Student: The target is a DUF7417 domain-containing protein, possibly just one domain of it: MTDSIEADEAPPKRHMTTLEACLICEGEKEADEATVLEAWAYLIRTGVVWSLQGFYGRTAADLIEGGTISRDGKVLV

The starting binder is a nanobody, numbered sequentially along its chain: QVQLQESGGGSVQAGGSLKLSCAASGRTDRINVMGWFRQAPGQDREFVATILRDGDTYYADSVKGRFTISRDNAKNTGYLQMNSLKPEDTAVYYCAASISPPSRREEFWLYWGQGTQVTVSS

The predicted pose of the binder on its target:
């Protein structure tokens, strides 16, 4: 297993976790636009977004349909 | 590149009405929530109302029953109908938008307009 158990001080942007992504997407952790988009992409890529409150699933669908994030969770420019 | 431009501000007597508009342009697919905040002189910016793309709305207690937020997704425009205005509604009103769920805390909104003045005289 290559995950870093003792990397508590790891840079927040390089090691997005489900908890961090949820905090950013729920508006509980301040982040710039790029990081907000990566948090949504992470939740889409992992499938977690579809098991959260309905607002999250609808938002993810809008981002995919609008071309901001691909179906496999890549931020598109 | 999301830009927001407010309009519709002005002066009105207490008990009057105004309708604010917020036109969005640029990457509007990144606008899932739209909202309004206001800032009176010497006070912090405070949440007024928010509307999600699907039409769900939330209001500050101080404006419930008097203000109605709406949006026209085809025009990428949000609106705030303000009825029964009071002198304490006097403020600069800011349109805001974001990707994430609505928040009453301004720091979680990604995109902001320049503000429009609303003055309610007694």
């Amino acid at each position: 297993m290559t995950d870093s158990i003792e990397a508590d001080e790891a840079p927040p942007k390089r090691h997005m976790t489900t908890l961090e992504a949820c905090l950013i997407c729920e508006g509980e952790k301040e982040a710039d636009e790029a990081t907000v988009l990566e948090a949504w992409a992470y939740l889409i890529r992992t499938g977690v977004v579809w098991s959260l409150q309905g607002f999250y699933g609808r938002t993810a669908a809008d981002l995919i349909e609008g071309g901001t994030i691909s179906r496999d969770g890549k931020v598109l420019v | 590149q999301v830009q927001l431009q407010e309009s519709g501000g002005g002066s009105v007597q207490a008990g009057g009405s105004l309708k604010l508009s917020c036109a969005a342009s640029g990457r509007t697919d990144r606008i899932n929530v739209m909202g309004w905040f206001r800032q009176a002189p010497g006070q912090d910016r405070e949440f007024v109302a928010t509307i999600l793309r699907d039409g769900d709305t939330y209001y500050a207690d101080s404006v419930k029953g008097r203000f109605t937020i709406s949006r026209d997704n085809a025009k990428n425009t949000g609106y705030l109908q303000m009825n029964s205005l009071k002198p304490e509604d006097t403020a600069v009103y800011y349109c805001a938008a974001s990707i994430s769920p609505p928040s009453r805390r301004e720091e979680f909104w990604l995109y902001w307009g320049q503000g429009t003045q609303v003055t309610v005289s007694s």

What is the site like?

Tutor: It combines hydrophobic helix residues, including Val36, Leu37, Trp40 and Phe55, with acidic ones such as Glu26, Glu33 and Asp62, and loops around Gly27 and Thr68. All structures and binding effects here are predictions, not experimental findings.

Student: If I change the binder's aspartate 29 to threonine in CDR1, does binding go down?

Tutor: No, predicted binding holds about steady. Neither version has a reliable placement on the target, so contacts tell us little. The starting sequence remains the working design.

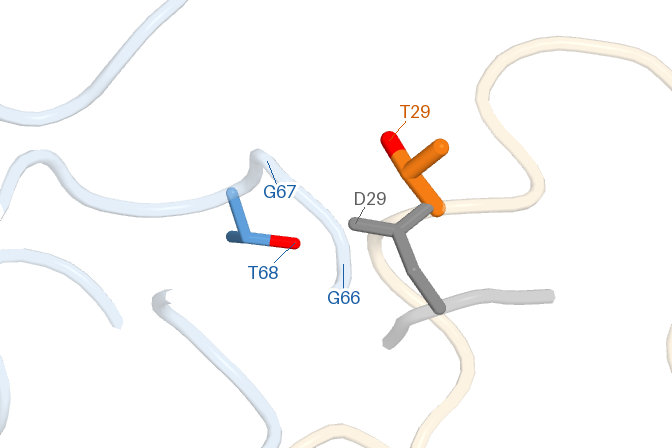
Aspartate 29 to threonine near the target's Gly66, Gly67 and Thr68, with the old side chain gray, the new one orange and target residues blue. Each close-up shows one of several predicted models, with close polar atoms joined by dashes; only those that persist from model to model count as bonds in the text.

Student: Compare leucine 52 to valine, in CDR2, with the working design. Which binds more tightly?

Tutor: The valine variant is predicted to, and it becomes the working design. Val52 makes no consistent target contact, so contacts don't explain the gain. Perhaps the smaller side chain helps the loops settle.

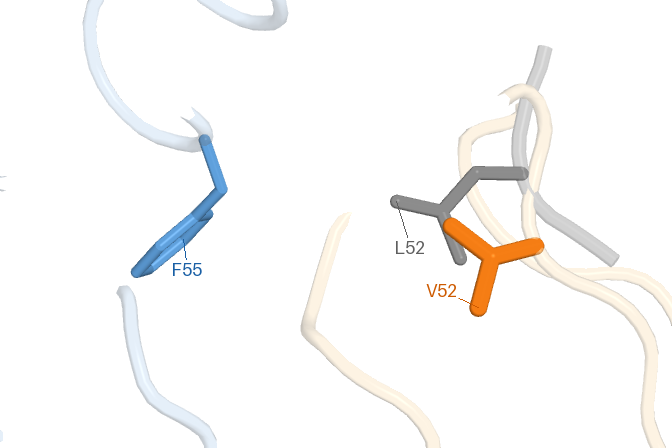
Leucine 52 to valine, with the target's Phe55.

Student: True or false: arginine 27 to glutamine, in CDR1, weakens binding.

Tutor: True, predicted binding is far weaker. Arg27 hydrogen-bonds to the target's Thr68 and the backbone of Gly66 and Gly67. Shorter, uncharged glutamine may not bridge that loop, and the variant has no dependable pose.

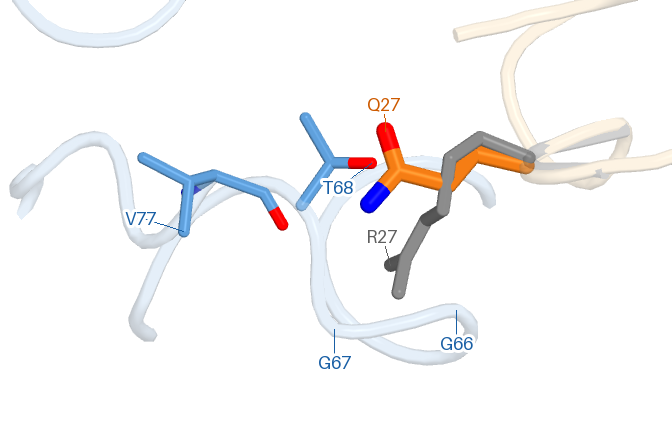
Arginine 27 to glutamine, overlaid on the earlier pose, with the target's Gly66, Gly67, Thr68 and Val77.

Student: Is binding preserved with serine 100 to glutamate plus leucine 110 to lysine, both in CDR3?

Tutor: No, it's predicted to fall sharply. Ser100 only grazes the target's Ile24, Cys25 and Gly27, while Leu110 rests against Glu33 and Val36. With two new charges the placement becomes uncertain, and either could be responsible.

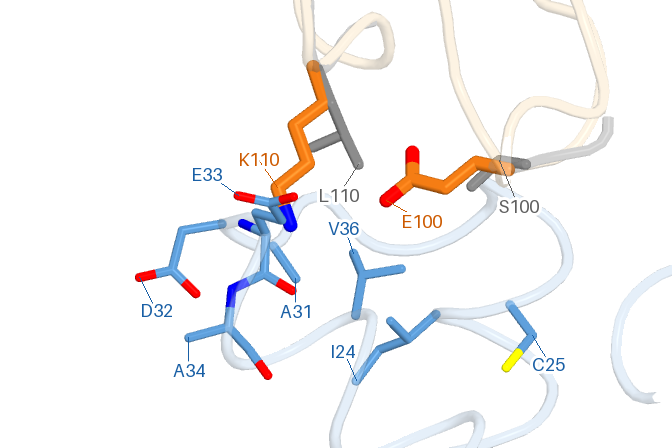
Serine 100 to glutamate and leucine 110 to lysine, overlaid on the earlier pose, with the target's Ile24, Cys25, Glu33 and Val36.

Student: If I change proline 101 to isoleucine in CDR3, does binding go down?

Tutor: Yes, steeply in the prediction. Pro101 lies against the target's Glu26 and Phe55. Isoleucine gives up the ring's backbone restraint and offers glutamate no polar partner, which may be why no clear pose emerges.

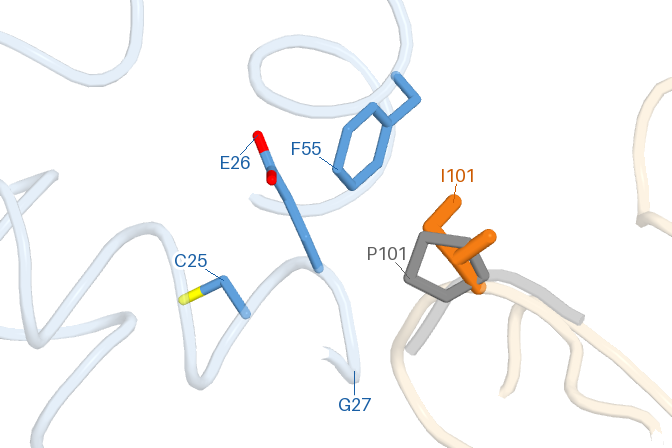
Proline 101 to isoleucine, overlaid on the earlier pose, with the target's Glu26 and Phe55.

Student: Which binds more tightly, the working design or one with arginine 53 to asparagine and aspartate 54 to asparagine in CDR2?

Tutor: The working design, by a wide predicted margin. Arg53 forms a salt bridge with the target's Asp62, while Asp54 just brushes its Arg58. The variant lacks a reliable pose. Losing the bridge is a plausible cause, but the substitutions aren't separated.

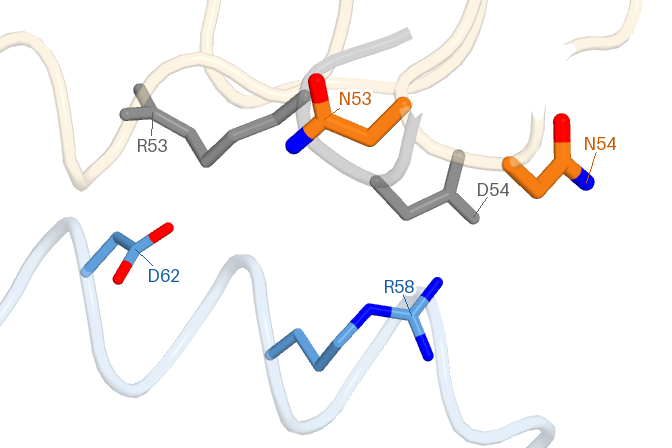
Arginine 53 and aspartate 54 each to asparagine, with the target's Arg58 and Asp62.

Student: True or false: proline 101 to lysine with phenylalanine 108 to methionine, in CDR3, weakens binding.

Tutor: False, predicted binding is far stronger, and both enter the working design. Lys101 keeps proline's contacts with the target's Glu26 and Phe55, adding a salt bridge to Glu26, a hydrogen bond to Gln53 and a backbone-to-backbone bond with Cys25. Flexible Met108 extends phenylalanine's contacts with the target's Gly27 and Glu30 to Glu28 and Lys29. The binder's Asn32 also settles against Phe55, and its Ser100 against Cys25. The gain belongs to the pair.

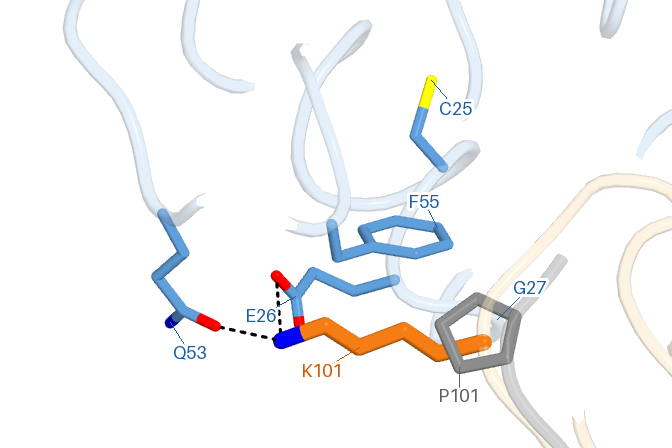
Proline 101 to lysine, with the target's Cys25, Glu26, Gln53 and Phe55.

Student: In this background, is binding preserved with arginine 27 to glutamine?

Tutor: No, it's again predicted to be greatly reduced. Arg27 here hydrogen-bonds to the target's Gly66 backbone and Thr68. Even with the altered CDR3, glutamine leaves the pose unresolved.

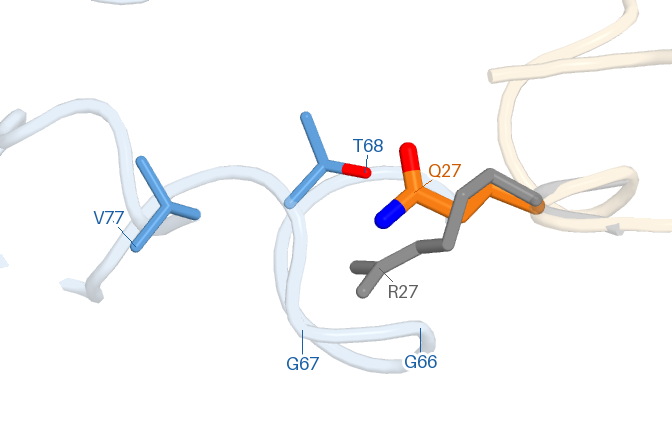
Arginine 27 to glutamine, overlaid on the earlier pose, with the target's Gly66 and Thr68.

Student: And if I change arginine 27 to serine, does binding go down?

Tutor: Yes, the predicted drop is large, with no trustworthy placement. Serine can hydrogen-bond but is shorter still. Together with glutamine, it suggests that this target loop needs arginine's reach or charge.

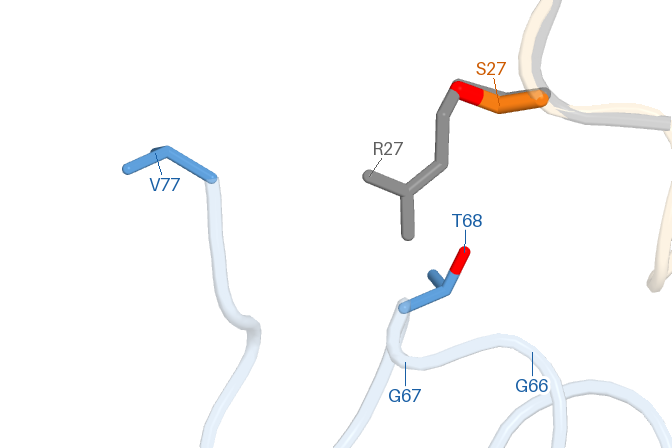
Arginine 27 to serine, overlaid on the earlier pose, with the target's Gly66 and Thr68.

Student: Compare isoleucine 99 to leucine, in CDR3, with the working design. Which binds more tightly?

Tutor: The working design is predicted to, by far. Ile99 nestles against the target's Val36, Leu37 and Trp40, whereas the leucine variant finds no settled pose. The two are equal in size but branch differently, so shape probably matters here.

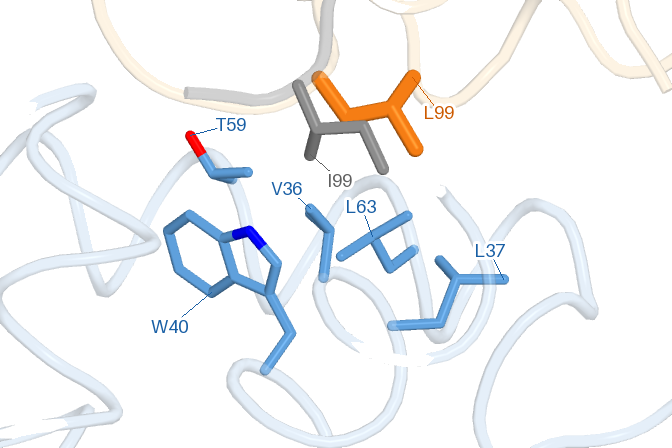
Isoleucine 99 to leucine, overlaid on the earlier pose, with the target's Val36, Leu37 and Trp40.

Student: True or false: lysine 101 to leucine weakens binding.

Tutor: True, it's predicted to be much weaker, and the pose becomes doubtful. Leucine could cover the target's Phe55, but cannot replace lysine's bonds to Glu26 and Gln53. As with isoleucine, hydrophobic bulk seems insufficient.

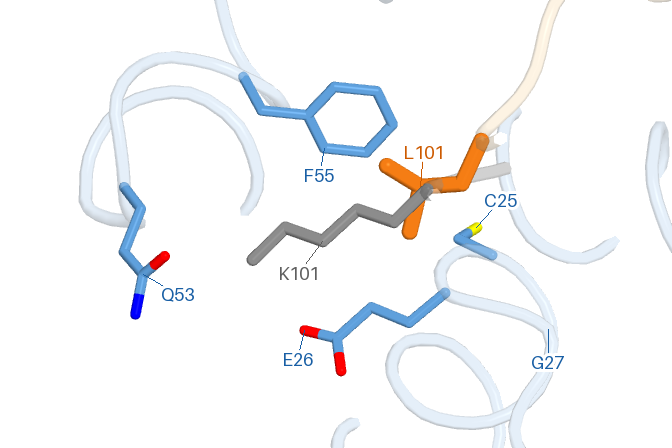
Lysine 101 to leucine, with the target's Glu26, Gln53 and Phe55.

Student: Is binding preserved with arginine 30 to tyrosine in CDR1 plus serine 100 to leucine?

Tutor: No, predicted binding falls heavily. Arg30 makes a salt bridge with the target's Glu33 and both touches and hydrogen-bonds to Thr68, while Ser100 sits against Cys25. The variant has no clear placement. Lost charge, crowding or both could explain it.

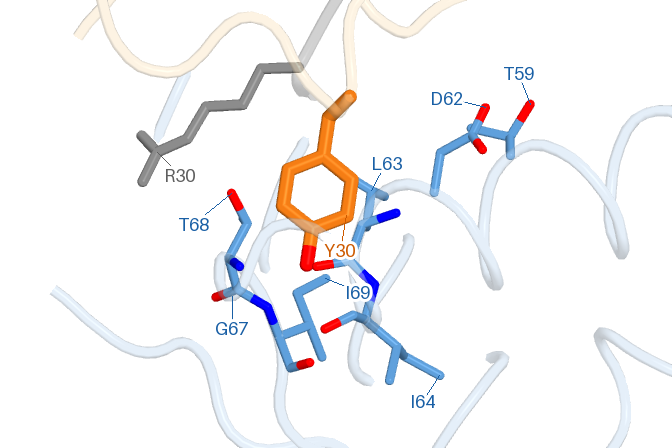
Arginine 30 to tyrosine, overlaid on the earlier pose, with the target's Asp62, Leu63 and Thr68.

Student: If I change asparagine 32 to aspartate in CDR1 and glutamate 107 to lysine in CDR3, does binding go down?

Tutor: Yes, it's expected to plunge. Asn32 touches the target's Phe55 and Glu107 its Glu30, but the variant has no reliable pose. Lysine near Glu30 looks attractive, while aspartate may be costly beside an aromatic ring, yet neither can be judged alone.

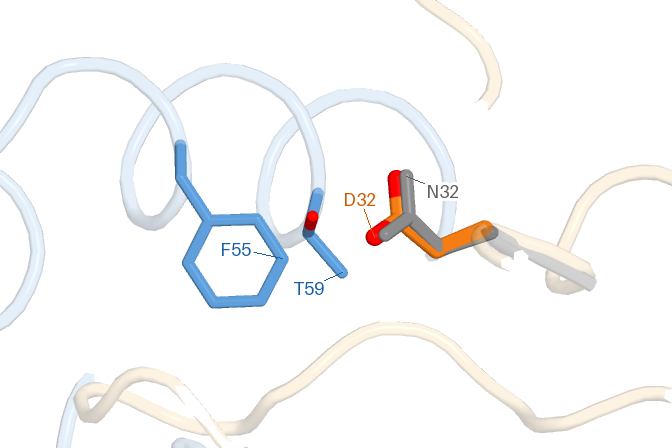
Asparagine 32 to aspartate, overlaid on the earlier pose, with the target's Phe55 and Thr59.

Student: Which binds more tightly, the working design or aspartate 29 to serine?

Tutor: The working design has a large predicted lead. Asp29 touches the target's Gly66 and hydrogen-bonds to Thr68, and serine leaves the placement uncertain. A small hydroxyl may not replace the carboxylate. Threonine looked neutral earlier, but that design had no defined interface to lose.

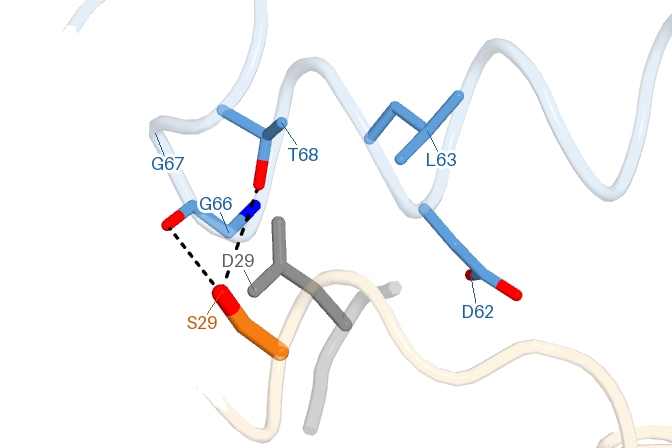
Aspartate 29 to serine, with the target's Gly66, Gly67 and Thr68.

Student: True or false: asparagine 32 to serine weakens binding.

Tutor: False, predicted binding is stronger, and serine joins the working design. Ser32 keeps the contact with the target's Phe55. The binder's Val52 now reaches that ring too, and Ile99 gains a backbone hydrogen bond to the target's Trp40. A smaller neutral residue may allow a closer fit.

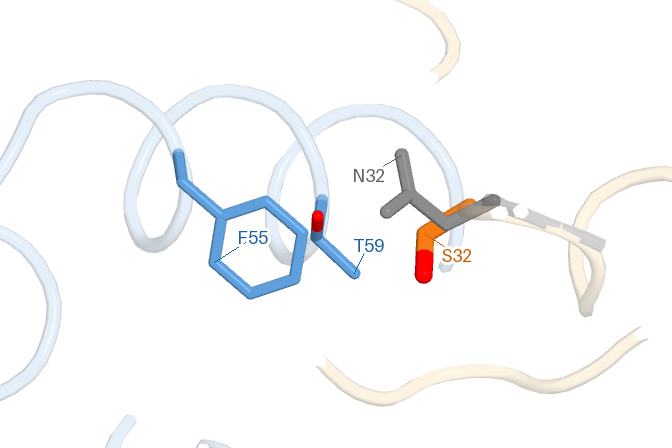
Asparagine 32 to serine, with the target's Phe55 and Thr59.

Student: Is binding preserved with lysine 101 to glycine?

Tutor: No, it's far lower in the prediction. The backbone bond to the target's Cys25 survives, but lysine's contacts with Glu26, Gln53 and Phe55 vanish. The binder's Ser32 trades Phe55 for a hydrogen bond to the target's Thr59, and Arg53 nestles against Asp62, without making up the loss. The lysine side chain itself appears to matter.

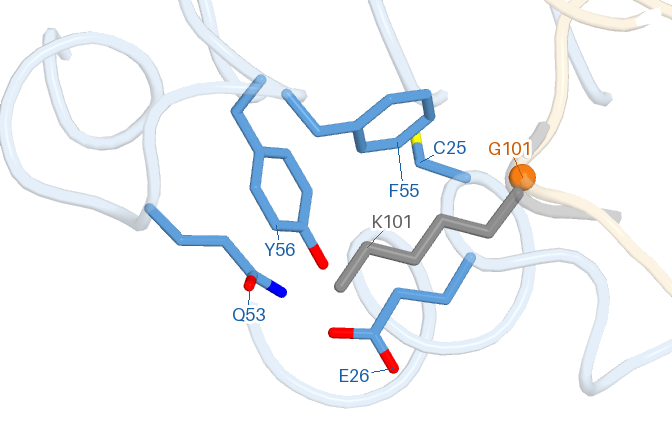
Lysine 101 to glycine, with the target's Cys25, Glu26, Gln53 and Phe55.

Student: Which design is best overall?

Tutor: The one with asparagine 32 to serine, leucine 52 to valine, proline 101 to lysine and phenylalanine 108 to methionine. It has a confidently modelled interface and is predicted to bind far better than the start: QVQLQESGGGSVQAGGSLKLSCAASGRTDRISVMGWFRQAPGQDREFVATIVRDGDTYYADSVKGRFTISRDNAKNTGYLQMNSLKPEDTAVYYCAASISKPSRREEMWLYWGQGTQVTVSS

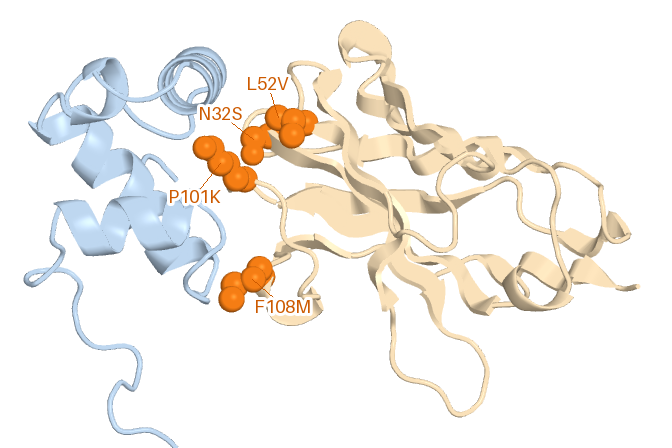
The final complex, with the target pale blue, the binder pale orange and side chains that differ from the start as orange spheres.

Student: So what does this target want from a binder?

Tutor: The predictions favor long, positive side chains facing its acidic residues: Lys101 at Glu26, Arg30 at Glu33 and Arg53 at Asp62, though the arginines were changed only in paired substitutions. The binder's Asp29 holds the target's Thr68, and Arg27, which bonds to the Val77 backbone in the final model, tolerates neither replacement tried.

They also favor carefully shaped packing: Ile99 against the target's Val36, Leu37, Trp40 and Leu63, and compact Ser32 and Val52 against Phe55. The binder's Met108 lies along the Gly27 loop, while Leu110 and Tyr111 cover the target's Glu33.

They argue against shortening Arg27 or Asp29, leucine at 99, and a branched hydrophobic residue or glycine at 101. Bulk or charge at 100 is suspect too, on the weaker evidence of paired substitutions.